The surface covered by this antibody Fv belongs to a CUB domain-containing protein from Ixodidae, the hard ticks. It combines strands, bearing both hydrophobic and charged side chains, with neighbouring loops.

Target sequence: MEFITTPRFPDDYPPNTDCVWIIEPDVWGTQVKLNFSSFSLEDNCSVDWLDVKSGSNGLAPSVNHYCGQRNPSTLIGTAFMLIFHSDSVGSAKGFNISISAVGLGE

Starting design: VH: QVQLQQSAAELARPGASVKMSCKASGYTFTDYFMHWIKQRPGQGLEWIGYIDTDNGNTEYNQKFRDKTTLTADKSSSTAYMQLSSLTSEDSAVYYCARTSGIFVSLDYWGQGTLVTVSA VL: QAVVTQESALTTSPGETVTLTCRSSTGAVTTSHDVNWVQEKPDHLFTGLIGGTSRRIPGVPARFSGSLIGDKAALTITGAQTEDEAIYFCALWHNGQFVFGGGTKLTVL

Modelled complex:
């Protein structure tokens, strides 16, 4: 099981930050599961946000735009690209996302 | 230094086909998608489509699907666009521009290829 | 199909802050549209400025910034310079396509 977090997590994330993650399964033909164990971004969704794309490149469809304090639902897919942005003002604890492989059968 | 060098202007008759090129240098060709954009005189820009230069997969604006064919040659770091069944509506400047495999940023553009279709 | 609308022309002066906007006919512009801003200078010289809504392309002067303001995307030039006189296009990545706005002619006097 792997984790990804905003920089400095669990401390507040830095201003003017852009992070990108590409999440693919290690085993061909399997899926990945994203579980948001913690999620807290600045309430103004136009300035601090996490965008999730269903695929492993920038041209993949965006499936969700997350911000604010509510934990996102678990996501399952064949690949994900996550893009985090913060502006110069405001901060919060950020996020911690656990990543696991999903086999068929449960 | 990133460069996208496009082929020379084309003069063609209606019904003909033209094939233009976009030669990339200064970066790893297969790490970027190549997009093509049309600009008619005094008008805005229209997106034509892209090619994934690594695997050859393409996506087209529906308007151009039957008009255009996008290809790429990894060994020469060159993308190609063919326009078929030319009409006067195809007279325009055509640009190539790239996006990375990570960000959707049309960061570098070619200088354009002018296509003129006249009877 | 989506129509992307920009101001046709804006005038500013050196040192002023100017904001160009980009609106979609289909609804609010969000980060899922991966907004691009592109500059066209005379003789068809196109240069990317912003991608992914707010990501400044390397080498672009820091006075250029991209954001979302309400339901629109925005390009802000903080401290405009005379060489910023150009046509600025926004483009939205939507439903597997780029859709370009009509462009804004910025005059710097």

Numbering runs sequentially along each chain. Initially, heavy Phe33, Tyr50 and Val104 and light Trp93 gather around target Leu59, while heavy Ile102 and Phe103 rest on target Val20. Light Asp34 forms a salt bridge with target Lys53 but also lies near the negatively charged target Asp51.

All structures and binding effects here are computed, and experiments might show otherwise. Each round mutates the reference, the best design up to that point.

## Round 1: heavy 104

With glutamate in place of heavy Val104, predicted affinity is seemingly lower than that of the starting reference. In CDR-H3, valine lies against target Gly58 and Leu59, whereas the variant cannot be placed reliably on the target. A charge probably suits this nonpolar contact poorly, and valine stays.

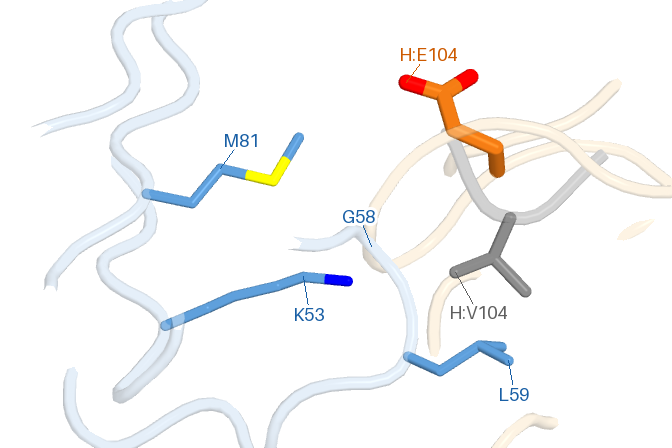
Glutamate in place of heavy Val104, overlaid on the earlier pose near target Gly58 and Leu59, with the old side chain gray, the new one orange and target residues blue. Here and below, any dashes link polar atoms that lie close in one sampled model; the text goes by what most predictions agree on, which may be fewer bonds.

## Round 2: light 32

Methionine in place of light Ser32 leaves predicted binding about where it was. The CDR-L1 serine only grazes target Asp51 and Ser62, while the longer methionine reaches target Ser62, Val63 and His65. This added contact brings no evident benefit, and the reference stands.

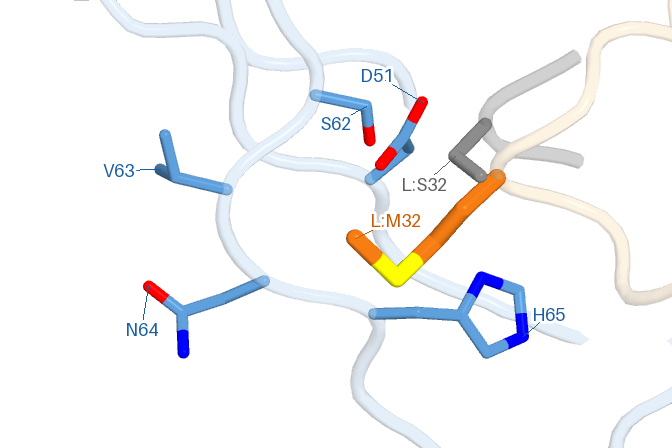
Methionine in place of light Ser32, with target Ser62, Val63 and His65.

## Round 3: light 32 and 96

For methionine in place of light Ser32 together with leucine in place of light Gly96, the computed outcome against the reference is a gain. Methionine now meets target Ser62, Asn64 and His65. In CDR-L3, where glycine made no lasting contact, leucine covers target Pro61.

Since methionine alone was neutral, this hydrophobic contact plausibly supplies the gain, though the two may cooperate. Both mutations are carried forward.

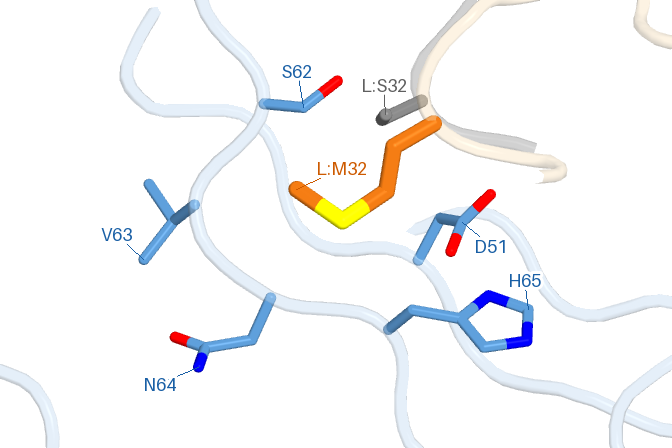
Methionine in place of light Ser32, with target Ser62, Asn64 and His65.

## Round 4: heavy 57 and light 31

Given glutamate in place of heavy Asn57 and phenylalanine in place of light Thr31, the model suggests far stronger binding than the reference. Heavy 57, in CDR-H2, makes no steady contact either way. Light Thr31 touched target Trp49 and hydrogen-bonded to target Asp51 and His65; phenylalanine instead lies across target Cys45, Ser46 and His65. Heavy Ile102 also moves from target Met81 to Ile83.

Broad aromatic packing may outweigh the lost hydrogen bonds, but neither mutation is tested alone. Both enter the reference.

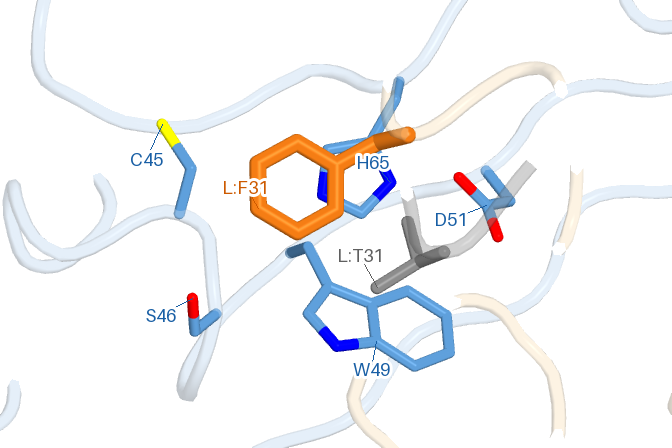
Phenylalanine in place of light Thr31, with target Cys45, Ser46 and His65.

## Round 5: heavy 35 and 104

Putting methionine in place of heavy His35 and asparagine in place of heavy Val104 sharply reduces predicted binding. Both positions touch target Leu59 before and after, so the contacts do not explain the loss. A polar group at heavy 104 may be unwelcome, as in round 1, but the CDR-H1 methionine could also contribute. Neither is kept.

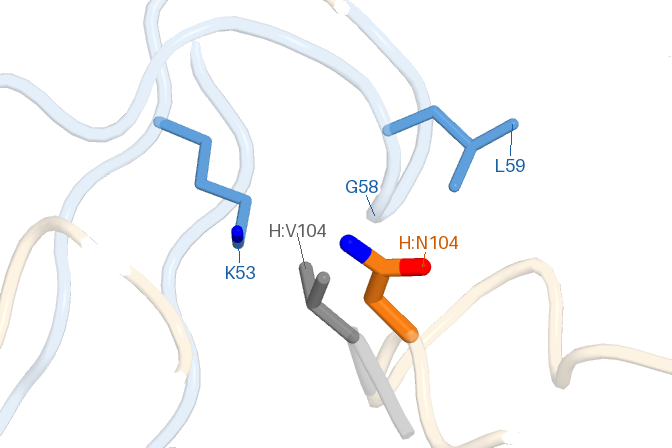
Asparagine in place of heavy Val104, with target Gly58 and Leu59.

## Round 6: light 31 and 34

With leucine in place of light Phe31 and glycine in place of light Asp34, predicted affinity appears far below that of the reference. No trustworthy pose emerges. The pair removes both the ring against target Cys45, Ser46 and His65 and the carboxylate paired with target Lys53. Either loss could matter, and the reference is retained.

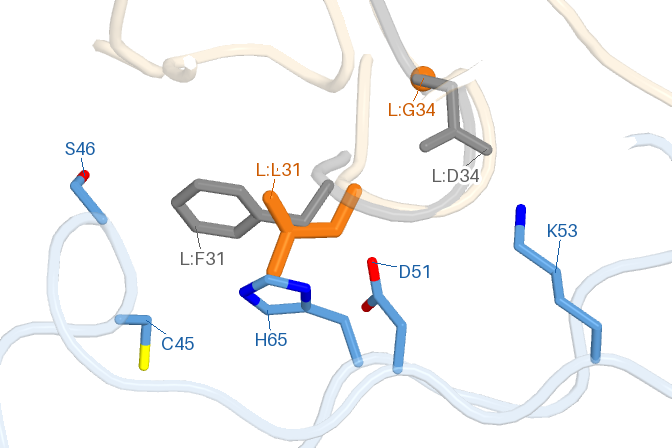
Leucine in place of light Phe31 and glycine in place of light Asp34, overlaid on the earlier pose near target Cys45, Lys53 and His65.

## Round 7: heavy 103

With tyrosine in place of heavy Phe103, predicted binding goes up. Both CDR-H3 rings rest on target Ile83, and the added hydroxyl gains no identified partner, leaving the improvement unexplained. Tyrosine joins the reference.

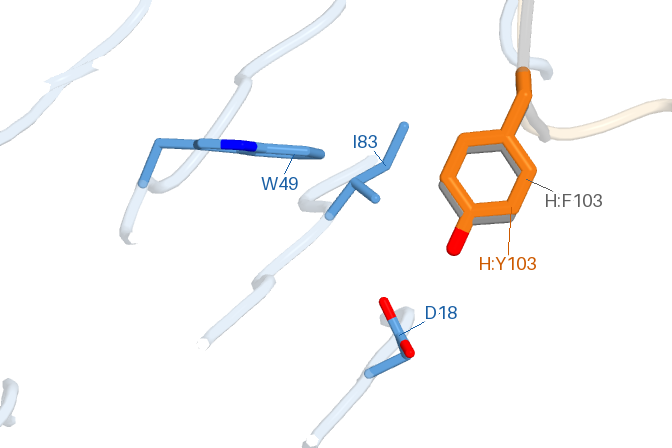
Tyrosine in place of heavy Phe103, with target Asp18, Trp49 and Ile83.

## Round 8: heavy 105 and light 54

The modelled result of glutamate in place of heavy Ser105 and threonine in place of light Ser54 is a gain over the reference. Neither residue at heavy 105 steadily touches the target. In CDR-L2, threonine turns serine's glancing contact with target Ser46 into proper packing, perhaps through its extra methyl group. The credit cannot be divided, and both are kept.

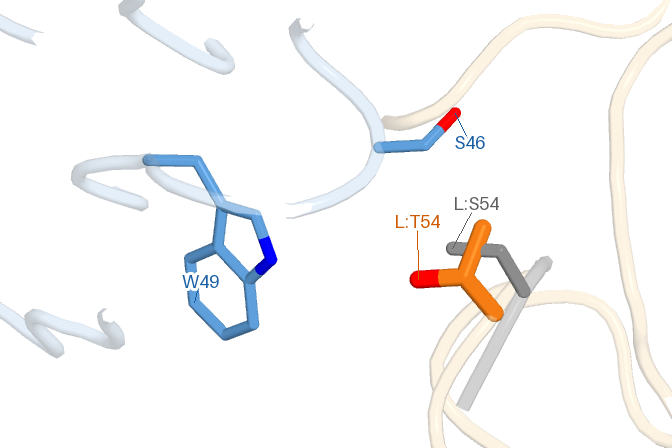
Threonine in place of light Ser54, with target Ser46 and Trp49.

## Round 9: heavy 50 and light 54

The variant with methionine in place of heavy Tyr50 and proline in place of light Thr54 is expected to bind less strongly than the reference. Heavy 50, in CDR-H2, still meets target Leu59, and light 54 still meets target Ser46. The contacts thus offer no explanation, although proline removes a hydroxyl and constrains the backbone. The pair is dropped.

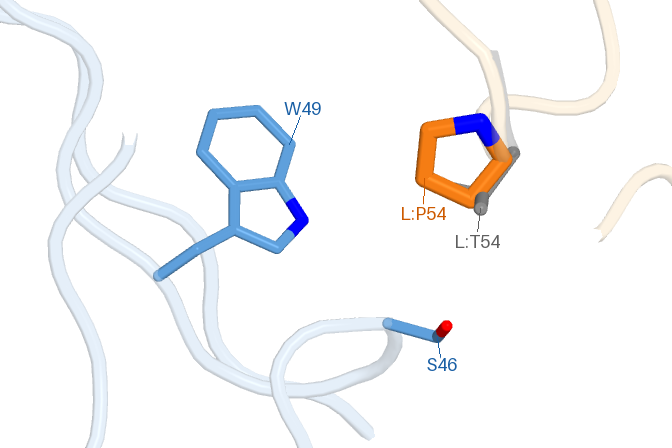
Proline in place of light Thr54, with target Ser46 and Trp49.

## Round 10: heavy 50

On its own, methionine in place of heavy Tyr50 leaves computed binding essentially as it was. It covers target Leu59 as tyrosine does, so a ring seems unnecessary here. This points to proline as the likely cause of the previous loss. Tyrosine stays.

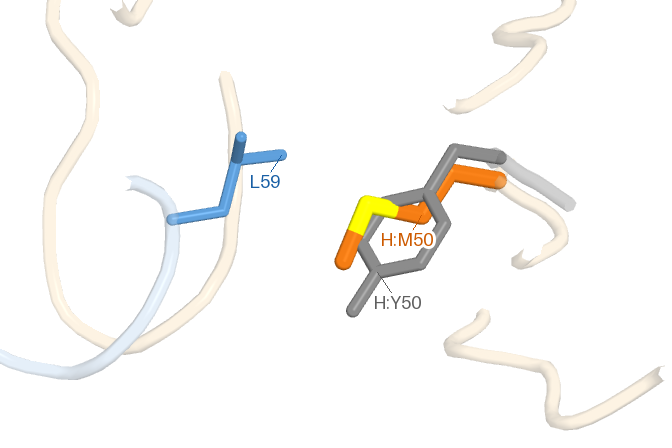
Methionine in place of heavy Tyr50, with target Leu59.

## Round 11: heavy 50

With leucine in place of heavy Tyr50, predicted affinity seems to match that of the reference. The shorter side chain only brushes target Leu59, and heavy Tyr103 loses contact with target Ile83. Other residues around Leu59 may cover it sufficiently. The reference is unchanged.

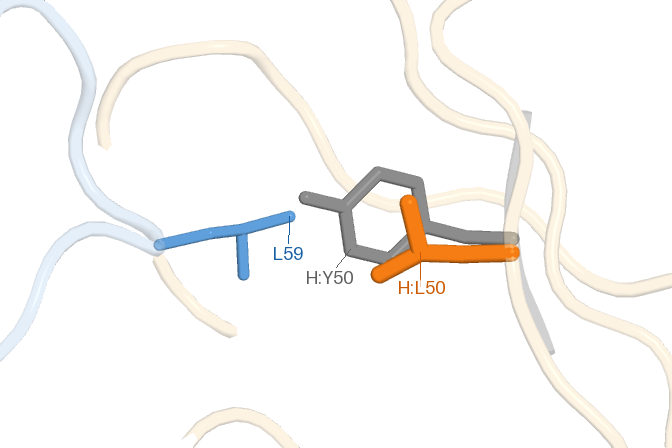
Leucine in place of heavy Tyr50, with target Leu59.

## Round 12: heavy 102 and light 31

With aspartate in place of heavy Ile102 and tyrosine in place of light Phe31, predicted binding goes down. Tyrosine preserves the contacts with target Cys45, Ser46 and His65, whereas aspartate keeps target Val20 but loses Ile83. A charge on this hydrophobic patch is the likelier cause, though it is not isolated. Neither mutation is adopted.

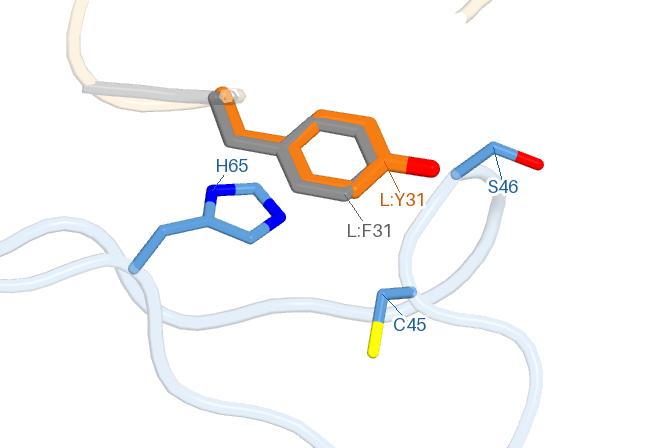
Tyrosine in place of light Phe31, with target Cys45, Ser46 and His65.

## Round 13: light 31 and 54

For threonine in place of light Phe31 and glutamate in place of light Thr54, the computed outcome is a large loss against the reference. Threonine recovers its hydrogen bonds to target Asp51 and His65 but gives up Cys45 and Ser46. Glutamate only skims target Ser46 and His85, and heavy Ile102 and Tyr103 both leave target Ile83.

This largely reverses the contact changes of round 4, supporting a role for the ring, though glutamate may share the blame. The reference holds.

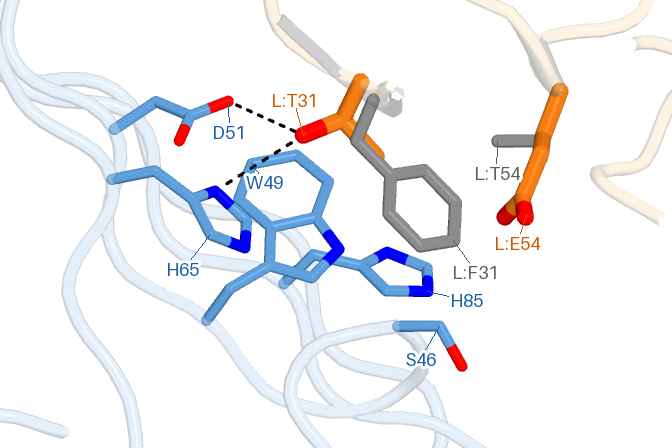
Threonine in place of light Phe31 and glutamate in place of light Thr54, with the old binder overlaid on the new pose near target Ser46, Asp51 and His65.

## Round 14: heavy 50 and light 96

With leucine in place of heavy Tyr50 and tyrosine in place of light Leu96, the variant is expected to bind about as strongly as the reference. Leucine again scarcely reaches target Leu59, while tyrosine extends the contact at target Pro61 to Leu59 and Ala60. As the leucine alone was neutral, the wider coverage apparently adds little. Neither is retained.

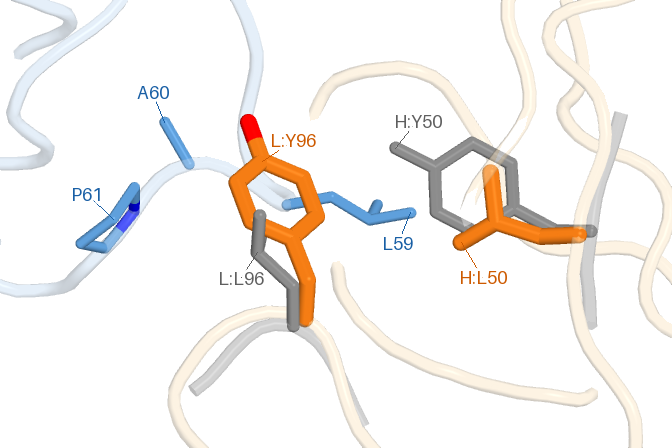
Tyrosine in place of light Leu96 and leucine in place of heavy Tyr50, with target Leu59, Ala60 and Pro61.

## Round 15: heavy 33 and light 34

Asparagine in place of heavy Phe33, with tryptophan in place of light Asp34, greatly reduces predicted binding. In CDR-H1, asparagine keeps target Leu59 but loses target Asn57. Tryptophan lies against target Gly58 and Ile83 and hydrogen-bonds to the Gly58 backbone, but forfeits the Lys53 salt bridge. The pose shifts, taking heavy Ile102 and Tyr103 off target Ile83.

Lost charge pairing, added bulk or the missing heavy-chain ring could each contribute. Both mutations are discarded.

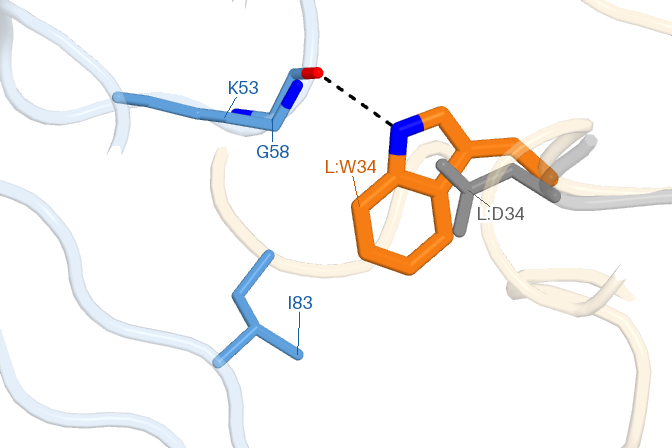
Tryptophan in place of light Asp34, with the old binder overlaid on the new pose near target Lys53, Gly58 and Ile83.

## The final design and the target's preferences

The best design is the reference from round 8, predicted to bind far more strongly than the start, with a confidently modelled interface. It carries heavy Glu57, Tyr103 and Glu105 and light Phe31, Met32, Thr54 and Leu96.

Final design: VH: QVQLQQSAAELARPGASVKMSCKASGYTFTDYFMHWIKQRPGQGLEWIGYIDTDNGETEYNQKFRDKTTLTADKSSSTAYMQLSSLTSEDSAVYYCARTSGIYVELDYWGQGTLVTVSA VL: QAVVTQESALTTSPGETVTLTCRSSTGAVTFMHDVNWVQEKPDHLFTGLIGGTTRRIPGVPARFSGSLIGDKAALTITGAQTEDEAIYFCALWHNLQFVFGGGTKLTVL

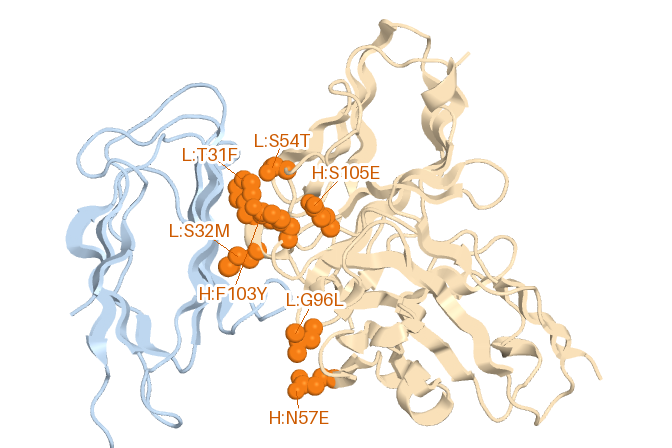
The final complex, with the target pale blue, the binder pale orange and side chains that differ from the start as orange spheres.

The predictions favor enclosing target Leu59 with heavy Phe33, His35 and Val104 and light Trp93, beside a backbone hydrogen bond from heavy Gly101 to target Gly58. Heavy 50 is permissive, accepting tyrosine, methionine or leucine. Target Val20 and Ile83 appear to suit hydrophobic heavy Ile102, with heavy Tyr103 also on Ile83.

On the light chain, they favor a ring at 31 against target Cys45, Ser46 and His65, aspartate at 34 opposite target Lys53, threonine at 54 against target Ser46, and leucine or tyrosine at 96 over target Pro61. Much of this evidence comes from paired mutations. With that caution, the predictions argue against polar or charged residues at heavy 102 and 104, proline at light 54, and giving up the light 31 ring or the light 34 salt bridge.